# Reshaping a nanobody interface with a DUF4160 domain-containing protein

The target is a DUF4160 domain-containing protein from Pseudomonadota, possibly just one domain of it: MLPFRLTVLRVVGLRFHFYSDEGTEPAHIHVDAGDAECKFWLSPVALARNRGMSAVDIRKIERLVYEYQVFLLEKYDDFQRQ

The starting binder is a 124-residue nanobody: QVQLVESVGGLVQPGDSLRLSCAASGPIDDVIAFAWFRQVPGKEREFVSHILSGDPTFYADSVEGRFTISRDSAKRTVYLQMNTLAPEDTAAYYCAADTGIDIGVDDPDDYDSWGQGTLVTVSS

A model of the two together, with the target as the first chain:
Amino acid sequence: MLPFRLTVLRVVGLRFHFYSDEGTEPAHIHVDAGDAECKFWLSPVALARNRGMSAVDIRKIERLVYEYQVFLLEKYDDFQRQ
Amino acid sequence: QVQLVESVGGLVQPGDSLRLSCAASGPIDDVIAFAWFRQVPGKEREFVSHILSGDPTFYADSVEGRFTISRDSAKRTVYLQMNTLAPEDTAAYYCAADTGIDIGVDDPDDYDSWGQGTLVTVSS
């Protein structure tokens, strides 16, 4: 089964998305900008993985994840139930 | 299909405040986000602020702390409270609505309904 992406939010050159085959993990969100990417847990918000984002970018992304947390959790639950 | 009409802007002095409103009509239940953009003649539209249906707000760095976006669902109205205005805030201000399935916050191409624009001039 091939995973696919669902983009749910784009802001300041960042793309927030889910993969279809990660429904057994705690709620999380993937974020990419060009070749850089990271992953945040949503409950509670915490950095899970960073591949190439600067420390400044990570702080900015963390703020965005907090601001959109309820929306992202709702989309995660809807997507993983599909 | 969603129609947006901005309030009259104005001419103000540096340091003044001004509140813009945006009246929404039509199938506004389909709207997932409202935003304000601004445009100086000869430049591209610049993102100002965004509000999701519900709660989350987001601001351009240049206005954060000075501007506040809000909405009143009963009045079908979105507001932009602009405090501590400076000459660099002079622009035509546009209200926008997004009826898509994903959220593009600060890209004007992600919004499918637009107001006609209203001029705010901050004297120098």

The site combines a target strand, T7 to V11, the loop residue V12, and a helical face bearing L64, E67, Y68 and F71. Initially, the binder's CDR3 loop runs along the strand, while CDR2 lies mainly against the helical face. Residues are numbered sequentially along each chain, not by an antibody scheme.

All structures and binding effects here are computed predictions, not experimental findings.

## CDR2 and CDR3 across the site

Round 1 makes three binder replacements: P56→I, I101→S and D102→F. P56 rests against the target's E67 and Y68, I101 grazes K75, and D102 touches V8 and forms a salt bridge with R10. Predicted binding is stronger, and this becomes the running best. I56 meets Y68 and F71, S101 has no steady partner, F102 lies across T7, V8 and R10, and the binder's F58 gains Y68. Added nonpolar contact may outweigh the lost salt bridge, though no single replacement can take the credit.

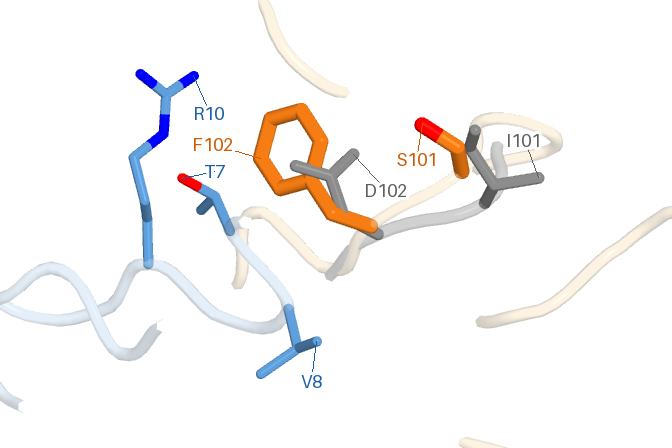
D102→F and I101→S near the target's T7, V8 and R10, with old side chains gray, new ones orange and target residues blue. These views use one predicted model apiece and draw its polar contacts as dashes; the text goes by what most predictions agree on, which may be fewer bonds.

Round 2 combines T57→L, F58→L and V105→I. T57 has no steady contact, F58 covers the target's V11, V12, L64 and Y68, and V105 touches V11 and hydrogen-bonds backbone to backbone with R10. The modelled interface deteriorates. I105 keeps that bond and touches L9, V11 and Y68, but L57 only brushes E67, and L58 hardly reaches L64 and Y68. Losing the ring's broad coverage is a plausible cause.

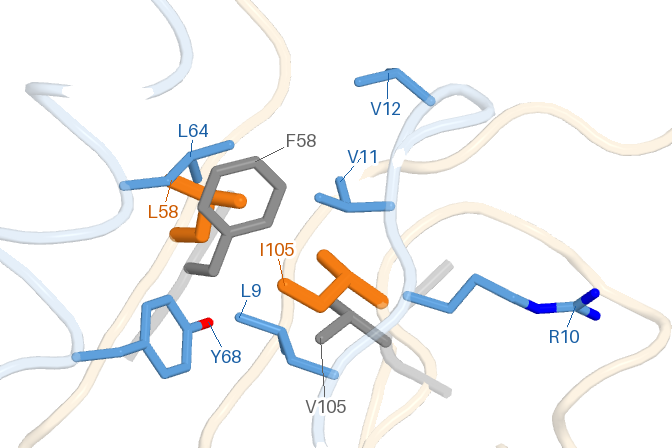
V105→I and F58→L beside the target's L9, R10, V11, V12, L64 and Y68.

Round 3 tries V105→T and D110→L, changing the valine beside the target's V11 and an aspartate salt-bridged to R10. The pair is predicted to destabilize the complex severely, and no reliable binding mode emerges. Threonine brings a hydroxyl to nonpolar surroundings and leucine cannot pair with arginine's charge, so either could be responsible.

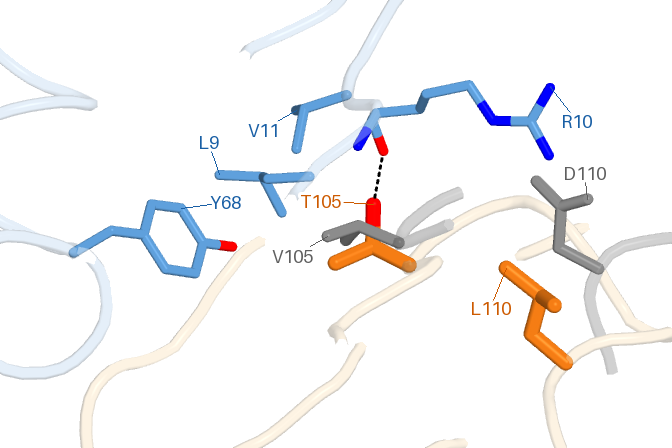
V105→T and D110→L with the target's L9, R10, V11 and Y68.

In round 4, the replacements are H50→M and I103→F. H50 touches and hydrogen-bonds to the target's Y68, while I103 contacts L9 and F71 and pairs its backbone with V8 and R10. Predicted affinity decreases sharply, with no dependable placement of the binder. Methionine likely forfeits the hydrogen bond, and phenylalanine may crowd the strand.

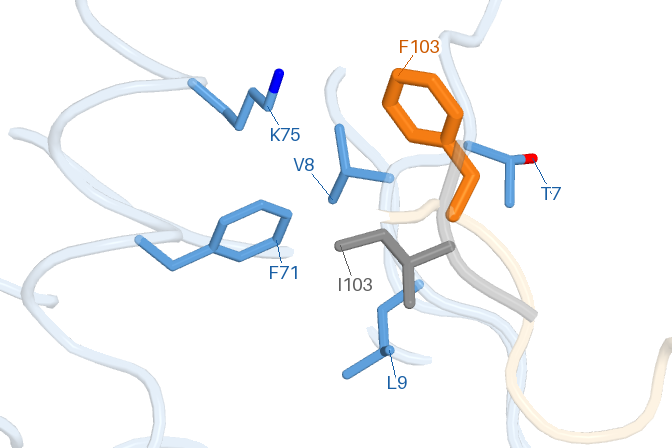
I103→F among the target's T7, V8, L9, F71 and K75.

## CDR3 along the target strand

Round 5 makes just F102→Y, adding a hydroxyl to the ring lying on the target's T7, V8 and R10. This is predicted to be harmless but no help, so F102 stays. Tyrosine covers the same residues, although the binder's D110 loses its salt bridge to R10. The shared ring appears to be what matters.

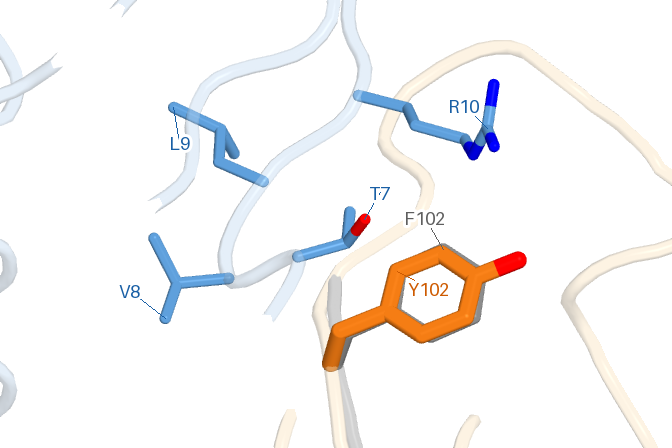
F102→Y beside the target's T7, V8, L9 and R10.

Round 6 introduces I103→G and V105→P at the positions whose backbones pair with the target's V8 and R10. Predicted binding is far weaker, and the model finds no convincing arrangement. Proline lacks the amide hydrogen used in strand pairing, while glycine adds flexibility, so both could loosen this segment.

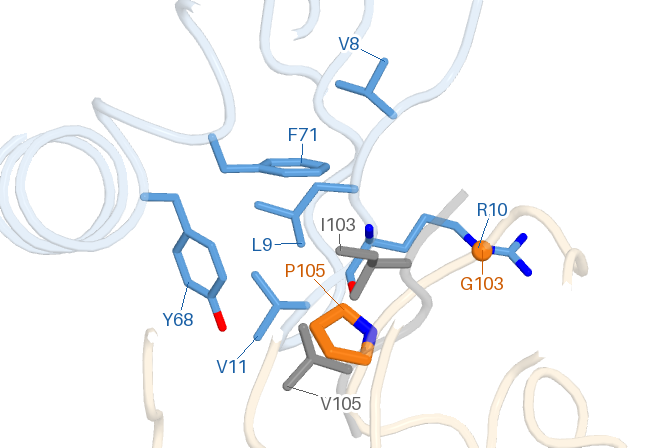
I103→G and V105→P laid onto the earlier design's pose, with the target's V8, L9, R10, V11, Y68 and F71.

Round 7 tests I103→S alone, replacing the side chain that touches the target's L9 and F71. Predicted affinity increases, and S103 joins the running best. The backbone bonds to V8 and R10 persist, and the binder's S101 gains a backbone hydrogen bond to K75. Yet position 103 loses L9 and F71, I56 loses F71, and F58 loses Y68. The contacts explain the gain poorly; perhaps a smaller residue lets the loop settle with less strain.

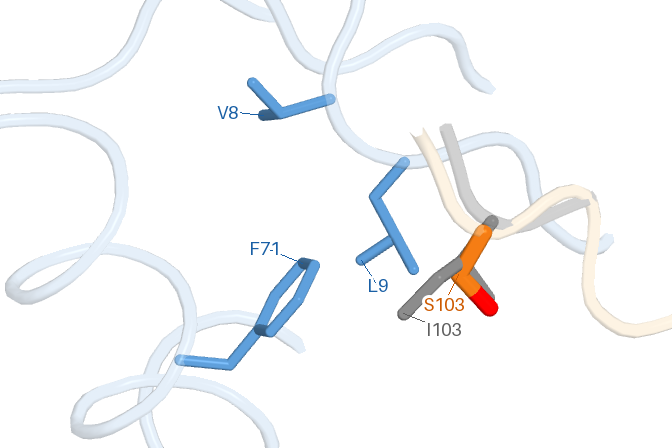
I103→S near the target's V8, L9 and F71.

Round 8 turns to V105→Y. Here the valine nestles against the target's L9, V11 and Y68, its backbone bonded to R10. The replacement is predicted to be very harmful, leaving no trustworthy bound structure. A space that accommodates valine probably cannot hold a tyrosine ring.

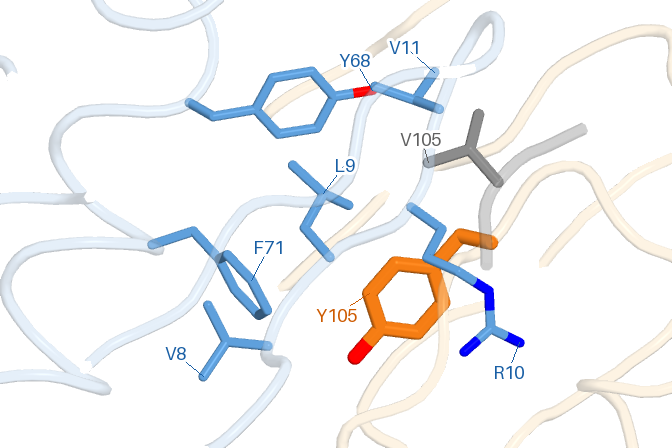
V105→Y amid the target's V8, L9, R10, V11, Y68 and F71.

With S101→W, round 9 changes a residue whose only link is the backbone hydrogen bond to the target's K75. The modelled interface deteriorates. W101 keeps that bond and touches L6, V8, K75 and D78, while the binder's F102 gains L9. These contacts do not explain the decline, and show that touching more of the target is no guarantee of a better fit.

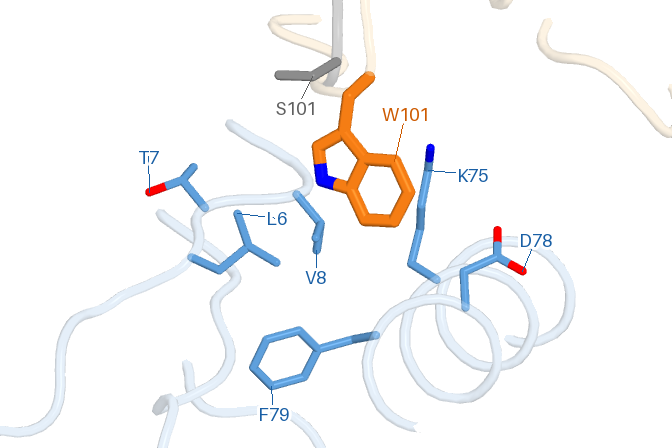
S101→W with the target's L6, T7, V8, K75, D78 and F79.

Round 10 adds a methyl group through S103→T, where serine engages the target only by backbone bonds to V8 and R10. Predicted binding is weaker. Threonine retains the pairing and reaches L9 and F71, but the binder's S101 loses its bond to K75. Like isoleucine, threonine branches next to the backbone, which may fit awkwardly here.

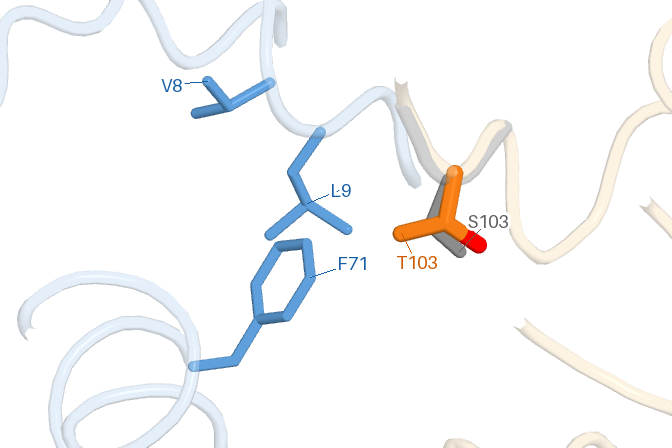
S103→T beside the target's V8, L9 and F71.

## The helical face and the neighboring strand

Round 11 pairs T57→N with F102→Y. T57 skims the target's E67, and F102 lies over T7, V8 and R10. Predicted affinity decreases. Both new residues keep those contacts and the binder's I56 regains F71, but the S101–K75 bond and D110–R10 salt bridge disappear. Those losses may matter, although Y102 also lost that bridge in round 5 without a predicted penalty.

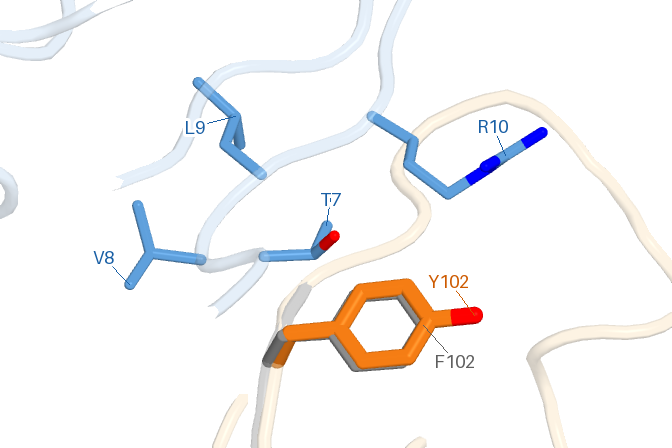
F102→Y with the target's T7, V8, L9 and R10.

Round 12 applies L52→Y and I56→V. L52 sits against the target's Y68 and F71, and I56 against Y68. The modelled interface deteriorates greatly. Y52 touches only F71, while V56 still meets Y68. Leucine may fit between the target's rings better than a bulky tyrosine, though shortening residue 56 could contribute too.

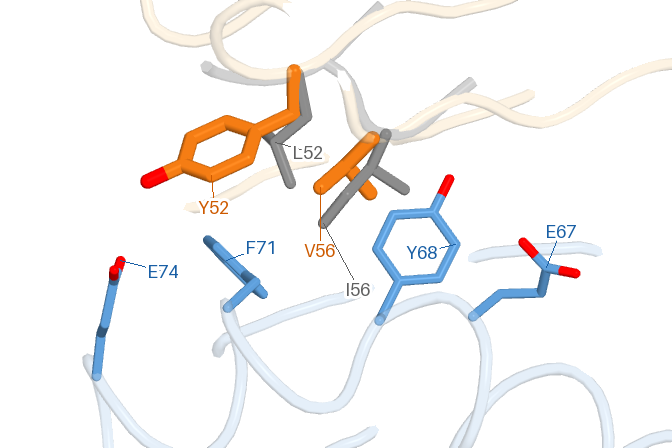
L52→Y and I56→V near the target's E67, Y68, F71 and E74.

Round 13 brings S101→I, F102→D and S103→G. S101 bonds to the target's K75, F102 covers T7, V8 and R10, and S103 pairs with the strand. Together they are predicted to destabilize the complex markedly. I101 merely grazes K75, D102 touches V8 and salt-bridges R10, G103 keeps the pairing, and the binder's D106 gains V12. The restored salt bridge apparently cannot offset some combination of a missing ring, a lost K75 bond and a more flexible backbone.

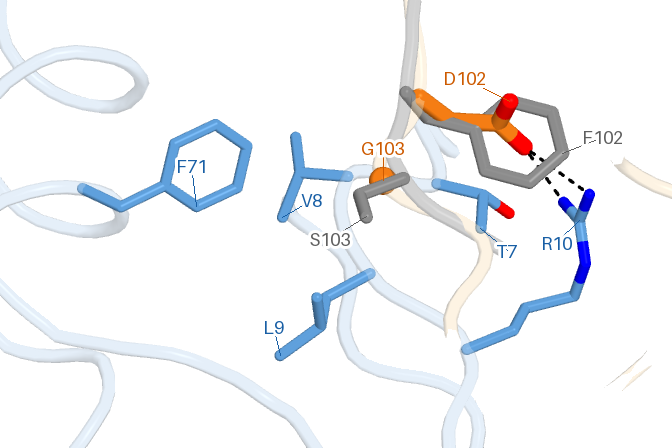
F102→D and S103→G along the target's T7, V8, L9, R10 and F71.

In round 14, F58→K accompanies S103→A. F58 contacts the target's V11, V12 and L64, while S103 holds V8 and R10 through its backbone. The pair is predicted to be helpful and enters the running best. K58 lies along V11 and Y68 and forms a salt bridge with E67, and A103 keeps the pairing while touching F71. Elsewhere, the binder's I56 regains F71, D106 trades side-chain contact with V11 for V12, and S101 releases K75. Lysine offers a nonpolar stem with a charged tip, and alanine offers contact with little bulk; either or both may account for the gain.

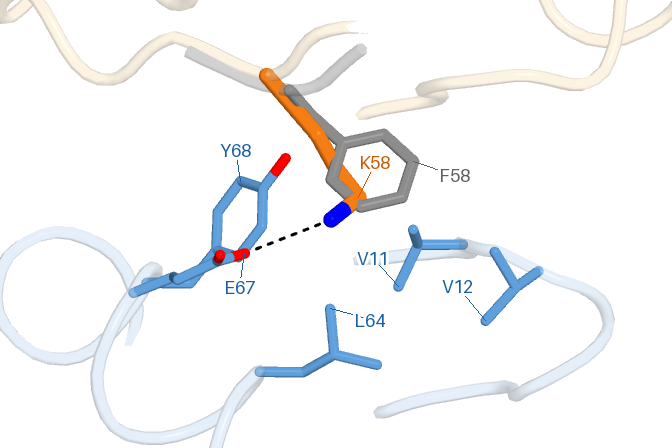
F58→K with the target's V11, V12, L64, E67 and Y68.

Round 15 restores the original residue through A103→I, where alanine touches the target's F71 and pairs with V8 and R10. Predicted binding is weaker. Isoleucine keeps all of this and adds L9, yet again fares worse than a small residue, supporting the idea that space here is tight.

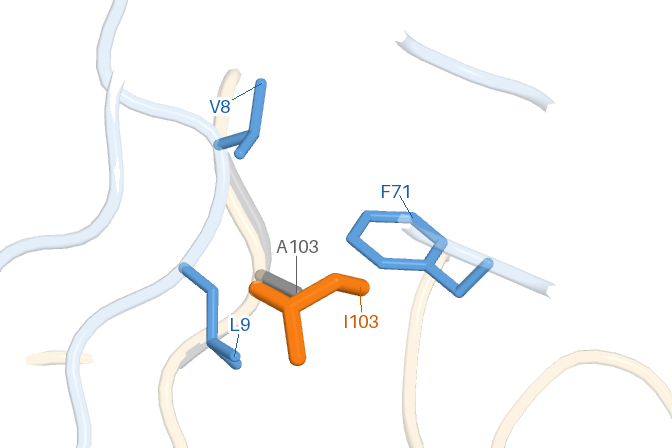
A103→I next to the target's V8, L9 and F71.

Round 16 combines L52→S, A103→E and G104→P. L52 contacts the target's Y68 and F71, A103 pairs with the strand beside F71, and G104 brushes R10. Predicted affinity decreases steeply, and no credible complex is found. Possible causes include lost nonpolar contact at 52, a buried charge at 103 and a constrained backbone at 104.

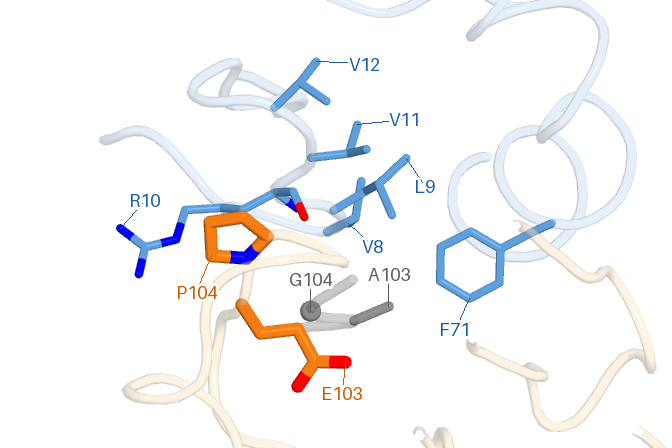
A103→E and G104→P laid onto the earlier design's pose, with the target's V8, L9, R10, V11, V12 and F71.

Round 17 makes H50→N and A103→P, changing the histidine bonded to the target's Y68 and the alanine paired with V8 and R10. The replacements are predicted to be very harmful, and the binder has no dependable placement. Proline probably interrupts strand pairing, and the shorter asparagine may miss Y68.

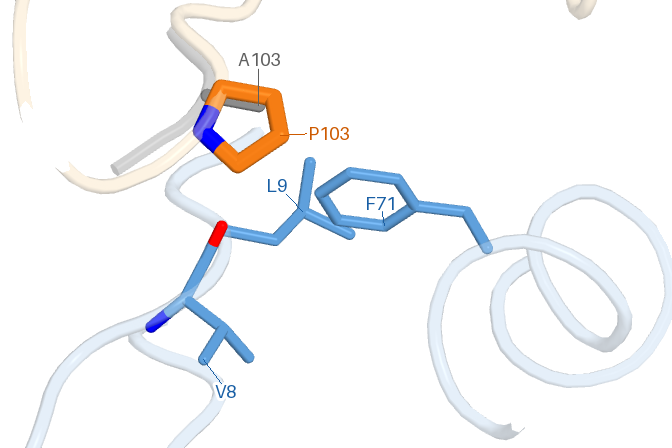
A103→P laid onto the earlier design's pose, near the target's V8, L9 and F71.

## The complete interface

The overall best design comes from round 14: QVQLVESVGGLVQPGDSLRLSCAASGPIDDVIAFAWFRQVPGKEREFVSHILSGDITKYADSVEGRFTISRDSAKRTVYLQMNTLAPEDTAAYYCAADTGSFAGVDDPDDYDSWGQGTLVTVSS

It carries P56→I, F58→K, I101→S, D102→F and I103→A. Its predicted binding is far stronger than the starting design's, and the modelled interface is moderately confident.

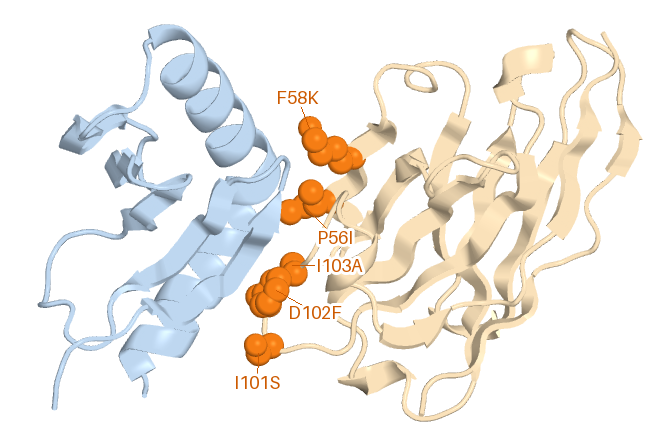
The whole final complex, with the target pale blue, the binder pale orange and side chains that differ from the start as orange spheres.

Along the target strand, the predictions favor backbone pairing from binder positions 103 and 105 to V8 and R10. Position 103 prefers small, unbranched alanine or serine, and 105 suits valine against V11. Position 102 accommodates an aromatic ring over T7, V8 and R10, and serine fares better than tryptophan at 101. D106 contacts V12, and D110 complements R10's charge.

On the helical face, the favored design uses H50 to hydrogen-bond with Y68, aliphatic L52 and I56 to cover Y68 and F71, and K58 to pair with E67. These preferences are less certain, since none is tested alone.

The predictions argue against branching at 103, a large ring at 101 or 105 and, on evidence from combined replacements, proline at 103 to 105. They favor a binder that fits compactly against the strand over one that simply touches more residues.